Side-chain substitutions in a nanobody against a Paraglaciecola orphan protein

The site on this orphan protein from Paraglaciecola poses a mixed chemical problem. Its largely helical surface is crowded with carboxylates, yet aromatic and aliphatic side chains lie among them, so a binder must cover nonpolar patches without leaving charged groups buried and unpaired. All structures and binding effects described here are computed rather than measured.

Target sequence: MKFLLGLMLSLTLFGAVADEGDVADAALIAELKQYCNDIAEEDGTGGQNLNTFLLECVNNELTNEGYQKVEKI

Starting nanobody sequence: QVQLQESGGGLVQAGSSLRLACAATGSRKLFMRMGWYRQAPGKQRGMVAIIKLESHIRYADSVKGRFTISRDNAKNTVYLQMNSLKPEDTATYYCHASGLSIGGGVIITENYWGQGTQVTVSS

Structure prediction before any mutation:
């Protein structure tokens, strides 16, 4: 009749760290670019250069969907 | 003015199929997102299916494998094919569309809703 020393289980935390934002794949970016180009054709670019508008438009939707922005398209 | 016009609802028996359609009129622009929501009496409106662009589709768990969303860009129309209907699918089905526009040099998100179409599934 003696107490056994309980093994203290050291809990190493293998917590899944949530990603800070998904990286959009090329197929998604290509679809967004085509959509944004269609908007530019219908509404104009508001006086911006087309490439500048397309980058801003694509990044607007990427951030709305929880993706990281891109630096160029 | 943009309007969403739903069609294809009705009264059917369990196990039947229906195809809903939602045509956008009043604009040539396509929408970033189109989808279907439903609301039964005494319940909150819930998502059924969403299609973003051509390739990004999401379904509620309760309809996966039975319902299929698709779009026809030439007609600016979204469809919901509903197979193996159950009494629990009884609801008013609403079309939703969301897209971008340029107002005053600023990107604006626009949202539109249809008036709803009734789907009633009897046992």
């Amino acid at each position: 009749m003696k107490f056994l020393l309980g093994l203290m289980l050291s809990l190493t935390l293998f917590g899944a760290v949530a990603d800070e934002g998904d990286v959009a794949d090329a197929a998604l970016i290509a679809e967004l670019k085509q959509y944004c180009n269609d908007i530019a054709e219908e509404d104009g670019t508001g006086g911006q250069n087309l490439n500048t508008f397309l980058l801003e438009c694509v990044n607007n939707e990427l951030t709305n969907e929880g993706y990281q922005k891109v630096e160029k398209i | 003015q943009v309007q969403l016009q739903e069609s294809g609802g009705g009264l059917v028996q369990a196990g039947s199929s229906l195809r809903l359609a939602c045509a956008a009129t009043g604009s040539r622009k396509l929408f970033m997102r189109m989808g279907w929501y439903r609301q039964a009496p005494g319940k909150q409106r819930g998502m059924v299916a969403i299609i973003k662009l051509e390739s990004h589709i999401r379904y509620a768990d309760s309809v996966k494998g039975r319902f299929t969303i698709s779009r026809d860009n030439a007609k600016n129309t979204v469809y919901l094919q509903m197979n193996s209907l159950k009494p629990e699918d009884t609801a008013t089905y609403y079309c939703h569309a969301s897209g971008l526009s340029i107002g005053g040099g600023v990107i604006i998100t626009e949202n539109y809703w249809g008036q709803g179409t009734q789907v009633t599934v009897s046992s």

Numbering is sequential along each chain rather than by an antibody scheme. Every substitution is in the binder, and each round modifies, and is compared with, the best design so far.

Round 1 changes Leu100 to Lys in CDR3, where the leucine rests against the target's Tyr35 and makes a backbone hydrogen bond to it. Under this substitution, predicted affinity goes down. No reliable binding geometry emerges; a long, charged side chain may fit poorly here despite the nearby acids.

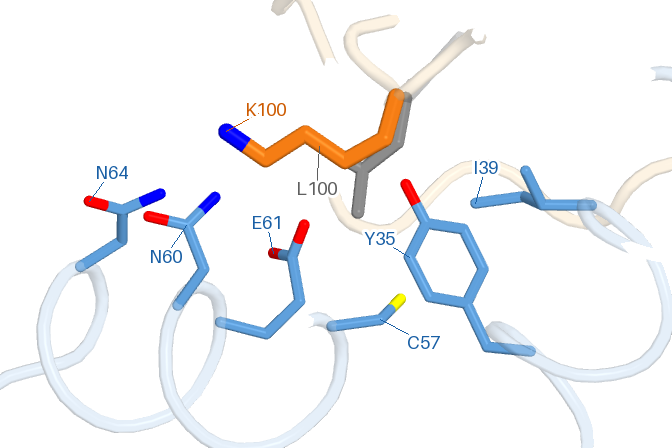
Leu100 to Lys near target Tyr35, Asn60 and Glu61, with the old side chain gray, the new one orange and target residues blue. Here and below, any dashes link polar atoms that lie close in one sampled model; some don't hold up in repeat predictions, and the text doesn't count them.

Round 2 changes Ile107 to Ser, at a CDR3 position touching the target's Phe53 and Cys57. Carrying serine, the binder is impaired in predicted binding. Its placement becomes uncertain, plausibly because a small polar group cannot cover this nonpolar patch.

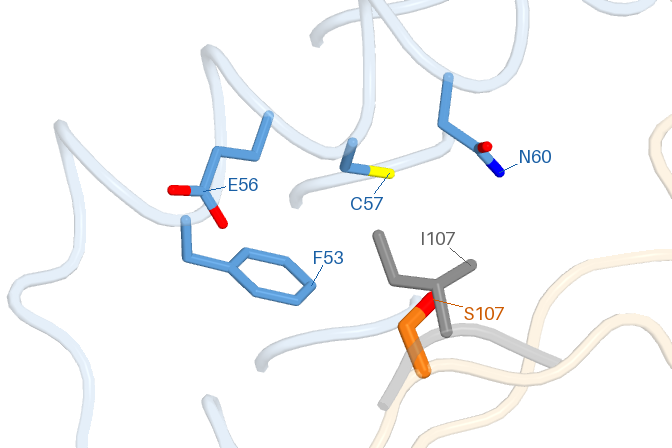
Ile107 to Ser near target Phe53 and Cys57.

Round 3 combines Arg28 to Leu and Phe31 to Tyr in CDR1 with Leu53 to Met in CDR2. Arg28 pairs with the target's Glu42, Phe31 grazes its Tyr35, and Leu53 meets its Glu31, Leu32 and Tyr35. The variant is predicted to bind worse and has no dependable placement. Removing a salt bridge may contribute, but the substitutions cannot be separated.

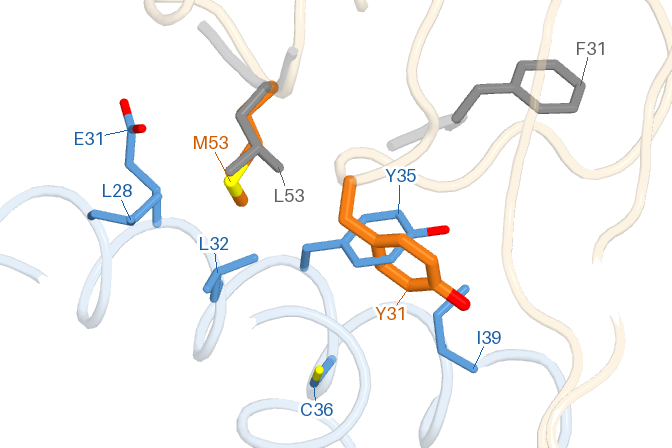
Leu53 to Met and Phe31 to Tyr, laid onto the earlier design's pose, near target Glu31, Leu32 and Tyr35.

Round 4 changes Met32 to His in CDR1, where methionine contacts the target's Leu32, Tyr35 and Glu61. The computed outcome is a binder likely looser than the best design so far. The complex is poorly defined, perhaps because a rigid, polar ring cannot follow the surface as a flexible chain does.

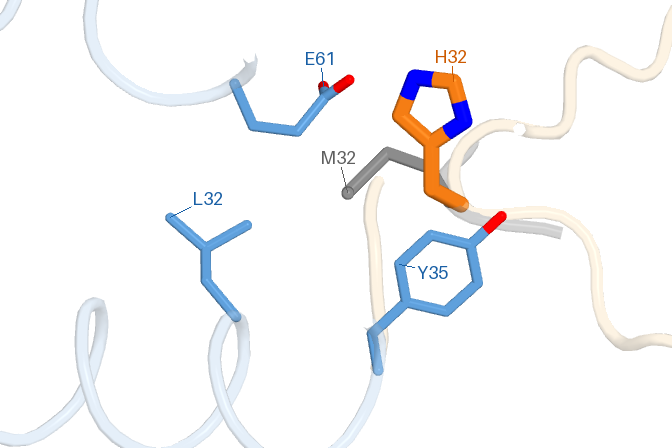
Met32 to His near target Leu32, Tyr35 and Glu61.

Round 5 changes His56 to Arg in CDR2, where histidine touches the target's Leu28 and hydrogen-bonds to its Glu31. With this modification, modelled affinity rises, and Arg56 is carried forward. The arginine only brushes target Leu28 and Tyr67, which explains little. Added positive charge may suit the acidic surface, and contacts also rearrange elsewhere, with binder Ser101 gaining a hydrogen bond to target Asp43.

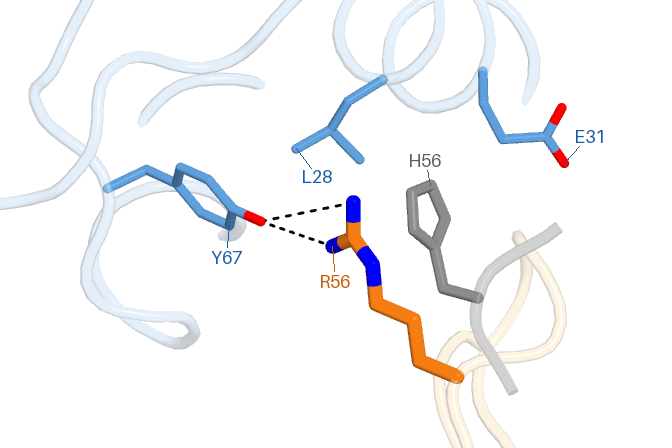
His56 to Arg near target Leu28, Glu31 and Tyr67.

Round 6 combines Ser27 to Thr, Arg56 to Lys and Leu100 to Met. Ser27, in CDR1, has no steady contact, Arg56 makes only those light touches, and Leu100 now meets the target's Tyr35, Asn60 and Glu61. Under these substitutions, predicted affinity goes down. Thr27 grazes target Glu42, Lys56 hydrogen-bonds to Tyr67 and Met100 additionally reaches Cys57, so the contacts do not explain the loss.

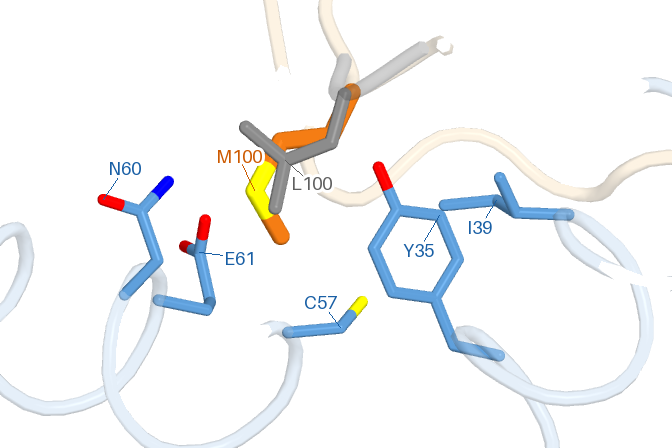
Leu100 to Met near target Tyr35, Cys57, Asn60 and Glu61.

Round 7 changes Ser101 to Leu, at the CDR3 residue hydrogen-bonded to the target's Asp43. Carrying leucine, the binder is greatly impaired in predicted binding. No trustworthy geometry remains, and the likely cause is nonpolar bulk replacing a small hydroxyl group beside a carboxylate.

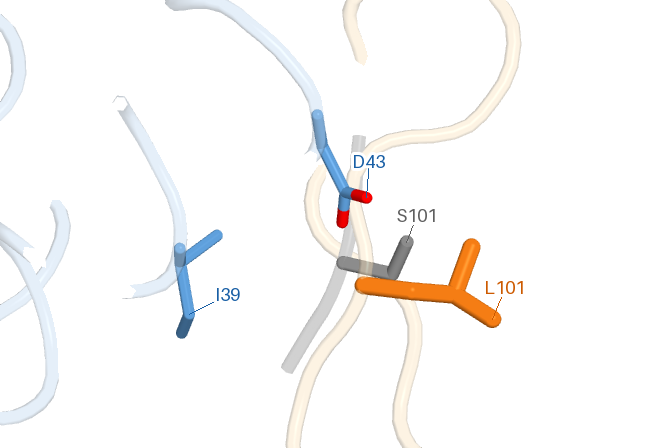
Ser101 to Leu near target Ile39 and Asp43.

Round 8 changes Leu100 to Thr, again at the position against the target's Tyr35, Asn60 and Glu61. The variant is predicted to bind far better, and Thr100 is kept. Threonine preserves the Tyr35 contacts, touches Cys57 and hydrogen-bonds to Asn60 and Glu61, while binder Thr109 gains hydrogen bonds to target Asn60 and Asn64. A compact side chain bearing both methyl and hydroxyl groups seems to suit this partly polar spot better than the longer ones tried.

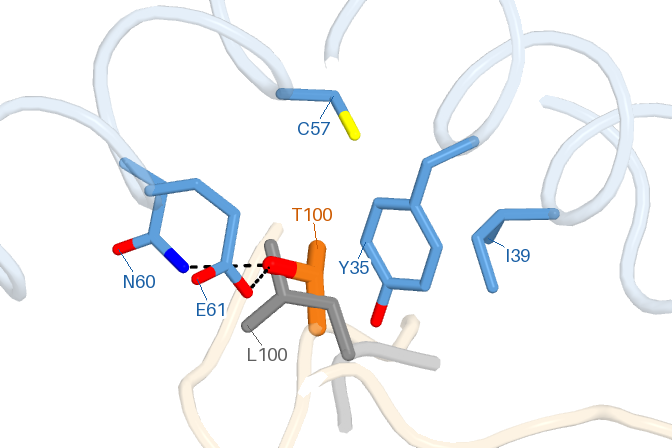
Leu100 to Thr near target Tyr35, Cys57, Asn60 and Glu61.

Round 9 changes Ile107 to Phe, where isoleucine now contacts the target's Phe53, Glu56, Cys57 and Asn60. The computed result is a binder likely looser than the best design so far. The ring touches the same residues, but the binder shifts, losing the salt bridge from its Arg33 to Glu61 and the hydrogen bond from its Thr100 to Asn60. In this background, the extra bulk may be awkward to accommodate.

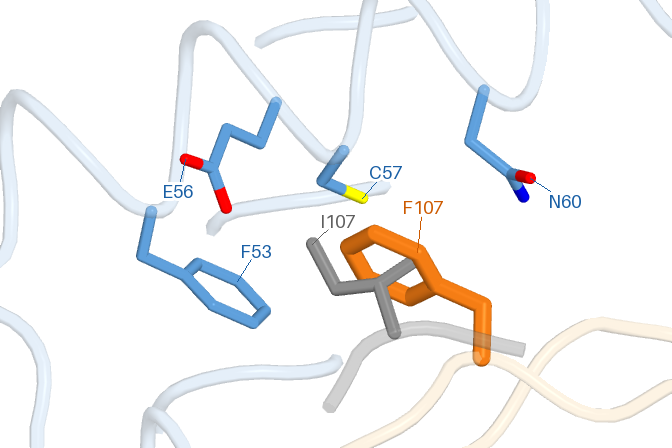
Ile107 to Phe near target Phe53, Glu56, Cys57 and Asn60.

Round 10 combines Glu54 to Leu, Ile102 to Leu and Ile107 to Trp. Glu54, in CDR2, lies against the target's like-charged Glu31; Ile102, in CDR3, touches its Asp43 and Phe53; and Ile107 covers the patch just described. Through these changes, modelled affinity falls sharply. Leu54 meets target Leu28 and Glu31, Leu102 meets Thr45 and Phe53, and Trp107 keeps its predecessor's partners. The bonds lost in round 9 vanish again. Tryptophan may be too large, although its effect is not isolated.

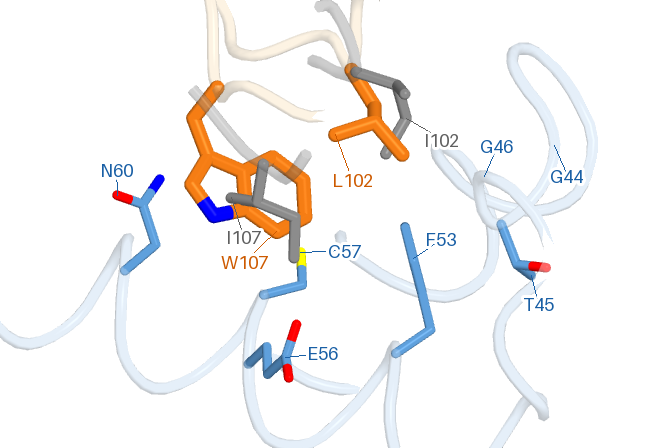
Ile107 to Trp and Ile102 to Leu near target Thr45, Phe53, Cys57 and Asn60.

Round 11 changes Met32 to Ile, where methionine lies against the target's Tyr35 and Glu61. Under this substitution, predicted affinity goes down. Isoleucine keeps both partners, but binder Thr100 loses its hydrogen bond to Asn60 and its backbone bond to Glu61. As with histidine, a less flexible side chain may fit poorly.

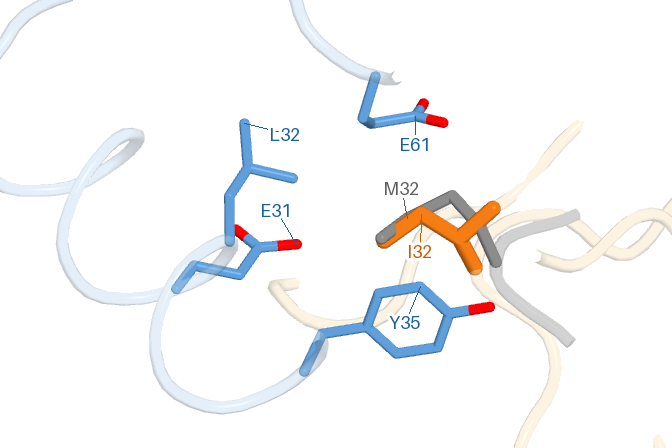
Met32 to Ile near target Tyr35 and Glu61.

Round 12 combines Ser98 to Glu, Ile102 to Tyr and Ile107 to Phe in CDR3. Ser98 has no lasting contact, Ile102 touches the target's Asp43 and Phe53, and Ile107 spans its Phe53, Glu56, Cys57 and Asn60. Carrying all three, the binder is improved in predicted binding, and they are retained. Glu98 stays clear of the target and Phe107 keeps the same partners. Tyr102 lies against target Thr45 and Phe53, hydrogen-bonding to Gln48 and, through the backbone, to Asp43. Since Phe107 alone was unfavorable and the bonds it cost are lost here too, the other substitutions probably compensate or cooperate with it.

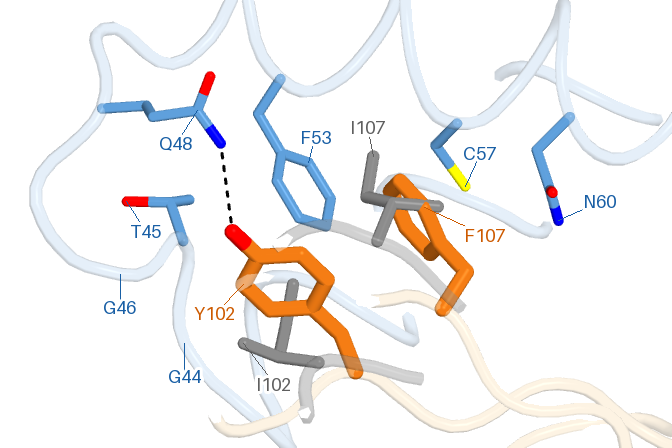
Ile102 to Tyr and Ile107 to Phe near target Thr45, Gln48, Phe53 and Cys57.

Round 13 combines Lys29 to Gln, Met32 to Ile and Glu54 to Ser. Lys29, in CDR1, runs along the target's Asp38, Ile39 and Glu42 and pairs with its Asp43; Met32 touches its Tyr35, Glu61 and Glu65; and Glu54 meets its Leu28. The variant is predicted to bind worse. Gln29 merely skims target Tyr35 and Ile39, Ile32 retains only Tyr35, and Ser54 still meets Leu28. The lost salt bridge is a plausible cause, but Ile32 was already unfavorable alone.

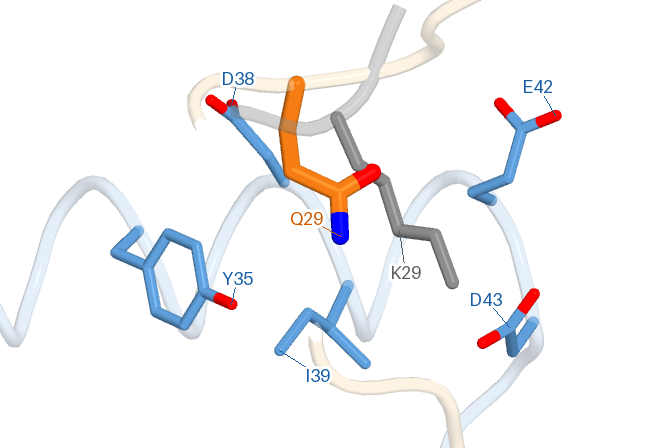
Lys29 to Gln near target Asp38, Ile39, Glu42 and Asp43.

Round 14 changes Leu53 to Gln, where leucine contacts the target's Glu31 and Tyr35. The computation indicates a binder likely looser than the best design so far. Glutamine touches only Glu31, suggesting that nonpolar cover of the Tyr35 ring matters.

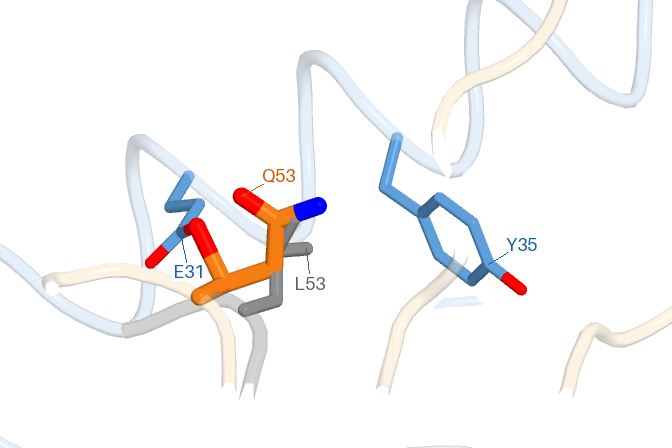
Leu53 to Gln near target Glu31 and Tyr35.

Round 15 changes Tyr102 to Val, where tyrosine engages the target's Asp43, Thr45, Gln48 and Phe53. With this modification, modelled affinity falls. Valine keeps the backbone bond to Asp43 and the Phe53 contact but loses Thr45 and Gln48, presumably for want of length and a hydroxyl group.

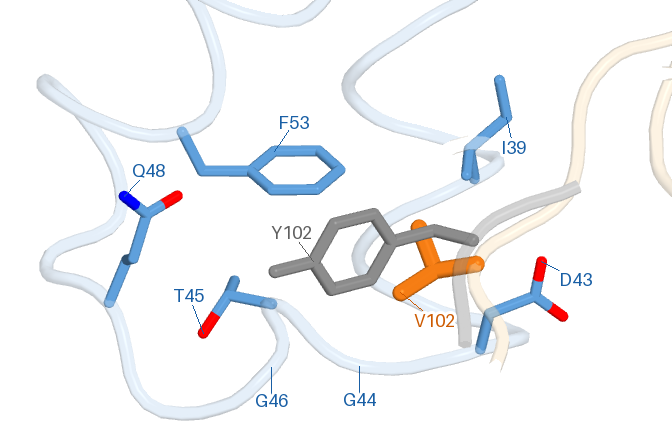
Tyr102 to Val near target Asp43, Thr45, Gln48 and Phe53.

Round 16 returns Phe107 to Ile, where the ring covers the target's Phe53, Glu56, Cys57 and Asn60. Under this reversal, predicted affinity goes down steeply. Isoleucine no longer reaches Phe53. The preference of round 9 is thus inverted, suggesting that the ring's value depends on the accompanying substitutions, most plausibly Tyr102, which also touches Phe53.

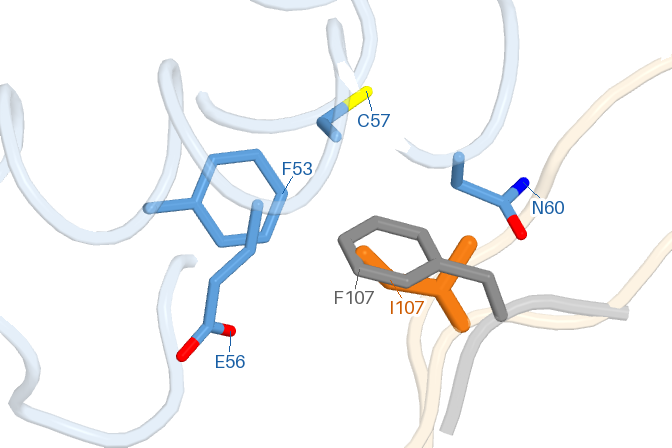
Phe107 to Ile near target Phe53, Glu56, Cys57 and Asn60.

The best design overall is that of round 12, carrying Arg56, Glu98, Thr100, Tyr102 and Phe107. It is predicted to bind far better than the starting nanobody, with a confidently modelled interface.

Final nanobody sequence: QVQLQESGGGLVQAGSSLRLACAATGSRKLFMRMGWYRQAPGKQRGMVAIIKLESRIRYADSVKGRFTISRDNAKNTVYLQMNSLKPEDTATYYCHAEGTSYGGGVFITENYWGQGTQVTVSS

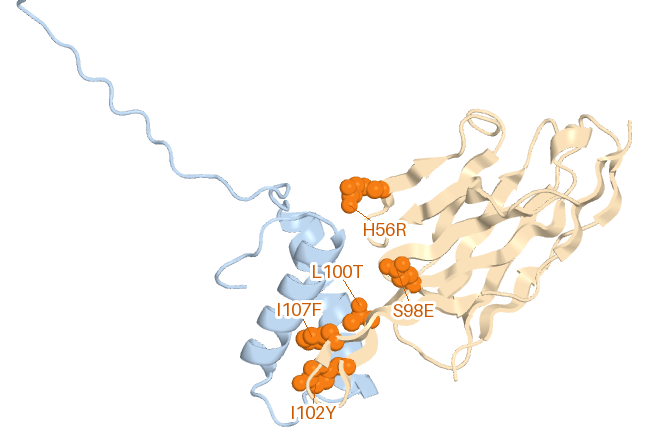
The final complex, with the target pale blue, the binder pale orange and side chains that differ from the start as orange spheres.

For this target, the predictions favor a binder that surrounds its Tyr35 with flexible Met32, nonpolar Leu53 and compact Thr100, the last also hydrogen-bonding to target Glu61. At the target's Phe53 they favor aromatic Tyr102 and Phe107 together, with the tyrosine reaching target Gln48. Around these patches, binder Lys29 pairs with target Asp43, binder Arg33 and Lys52 pair with target Glu65, and arginine is preferred to histidine at position 56, near target Tyr67. Best avoided in the binder are lysine at 100, leucine in place of the small, polar Ser101, histidine or isoleucine at 32, glutamine at 53, valine at 102 and serine at 107. Phenylalanine at 107 is favored only alongside the other CDR3 substitutions, so that position should be judged together with its neighbors.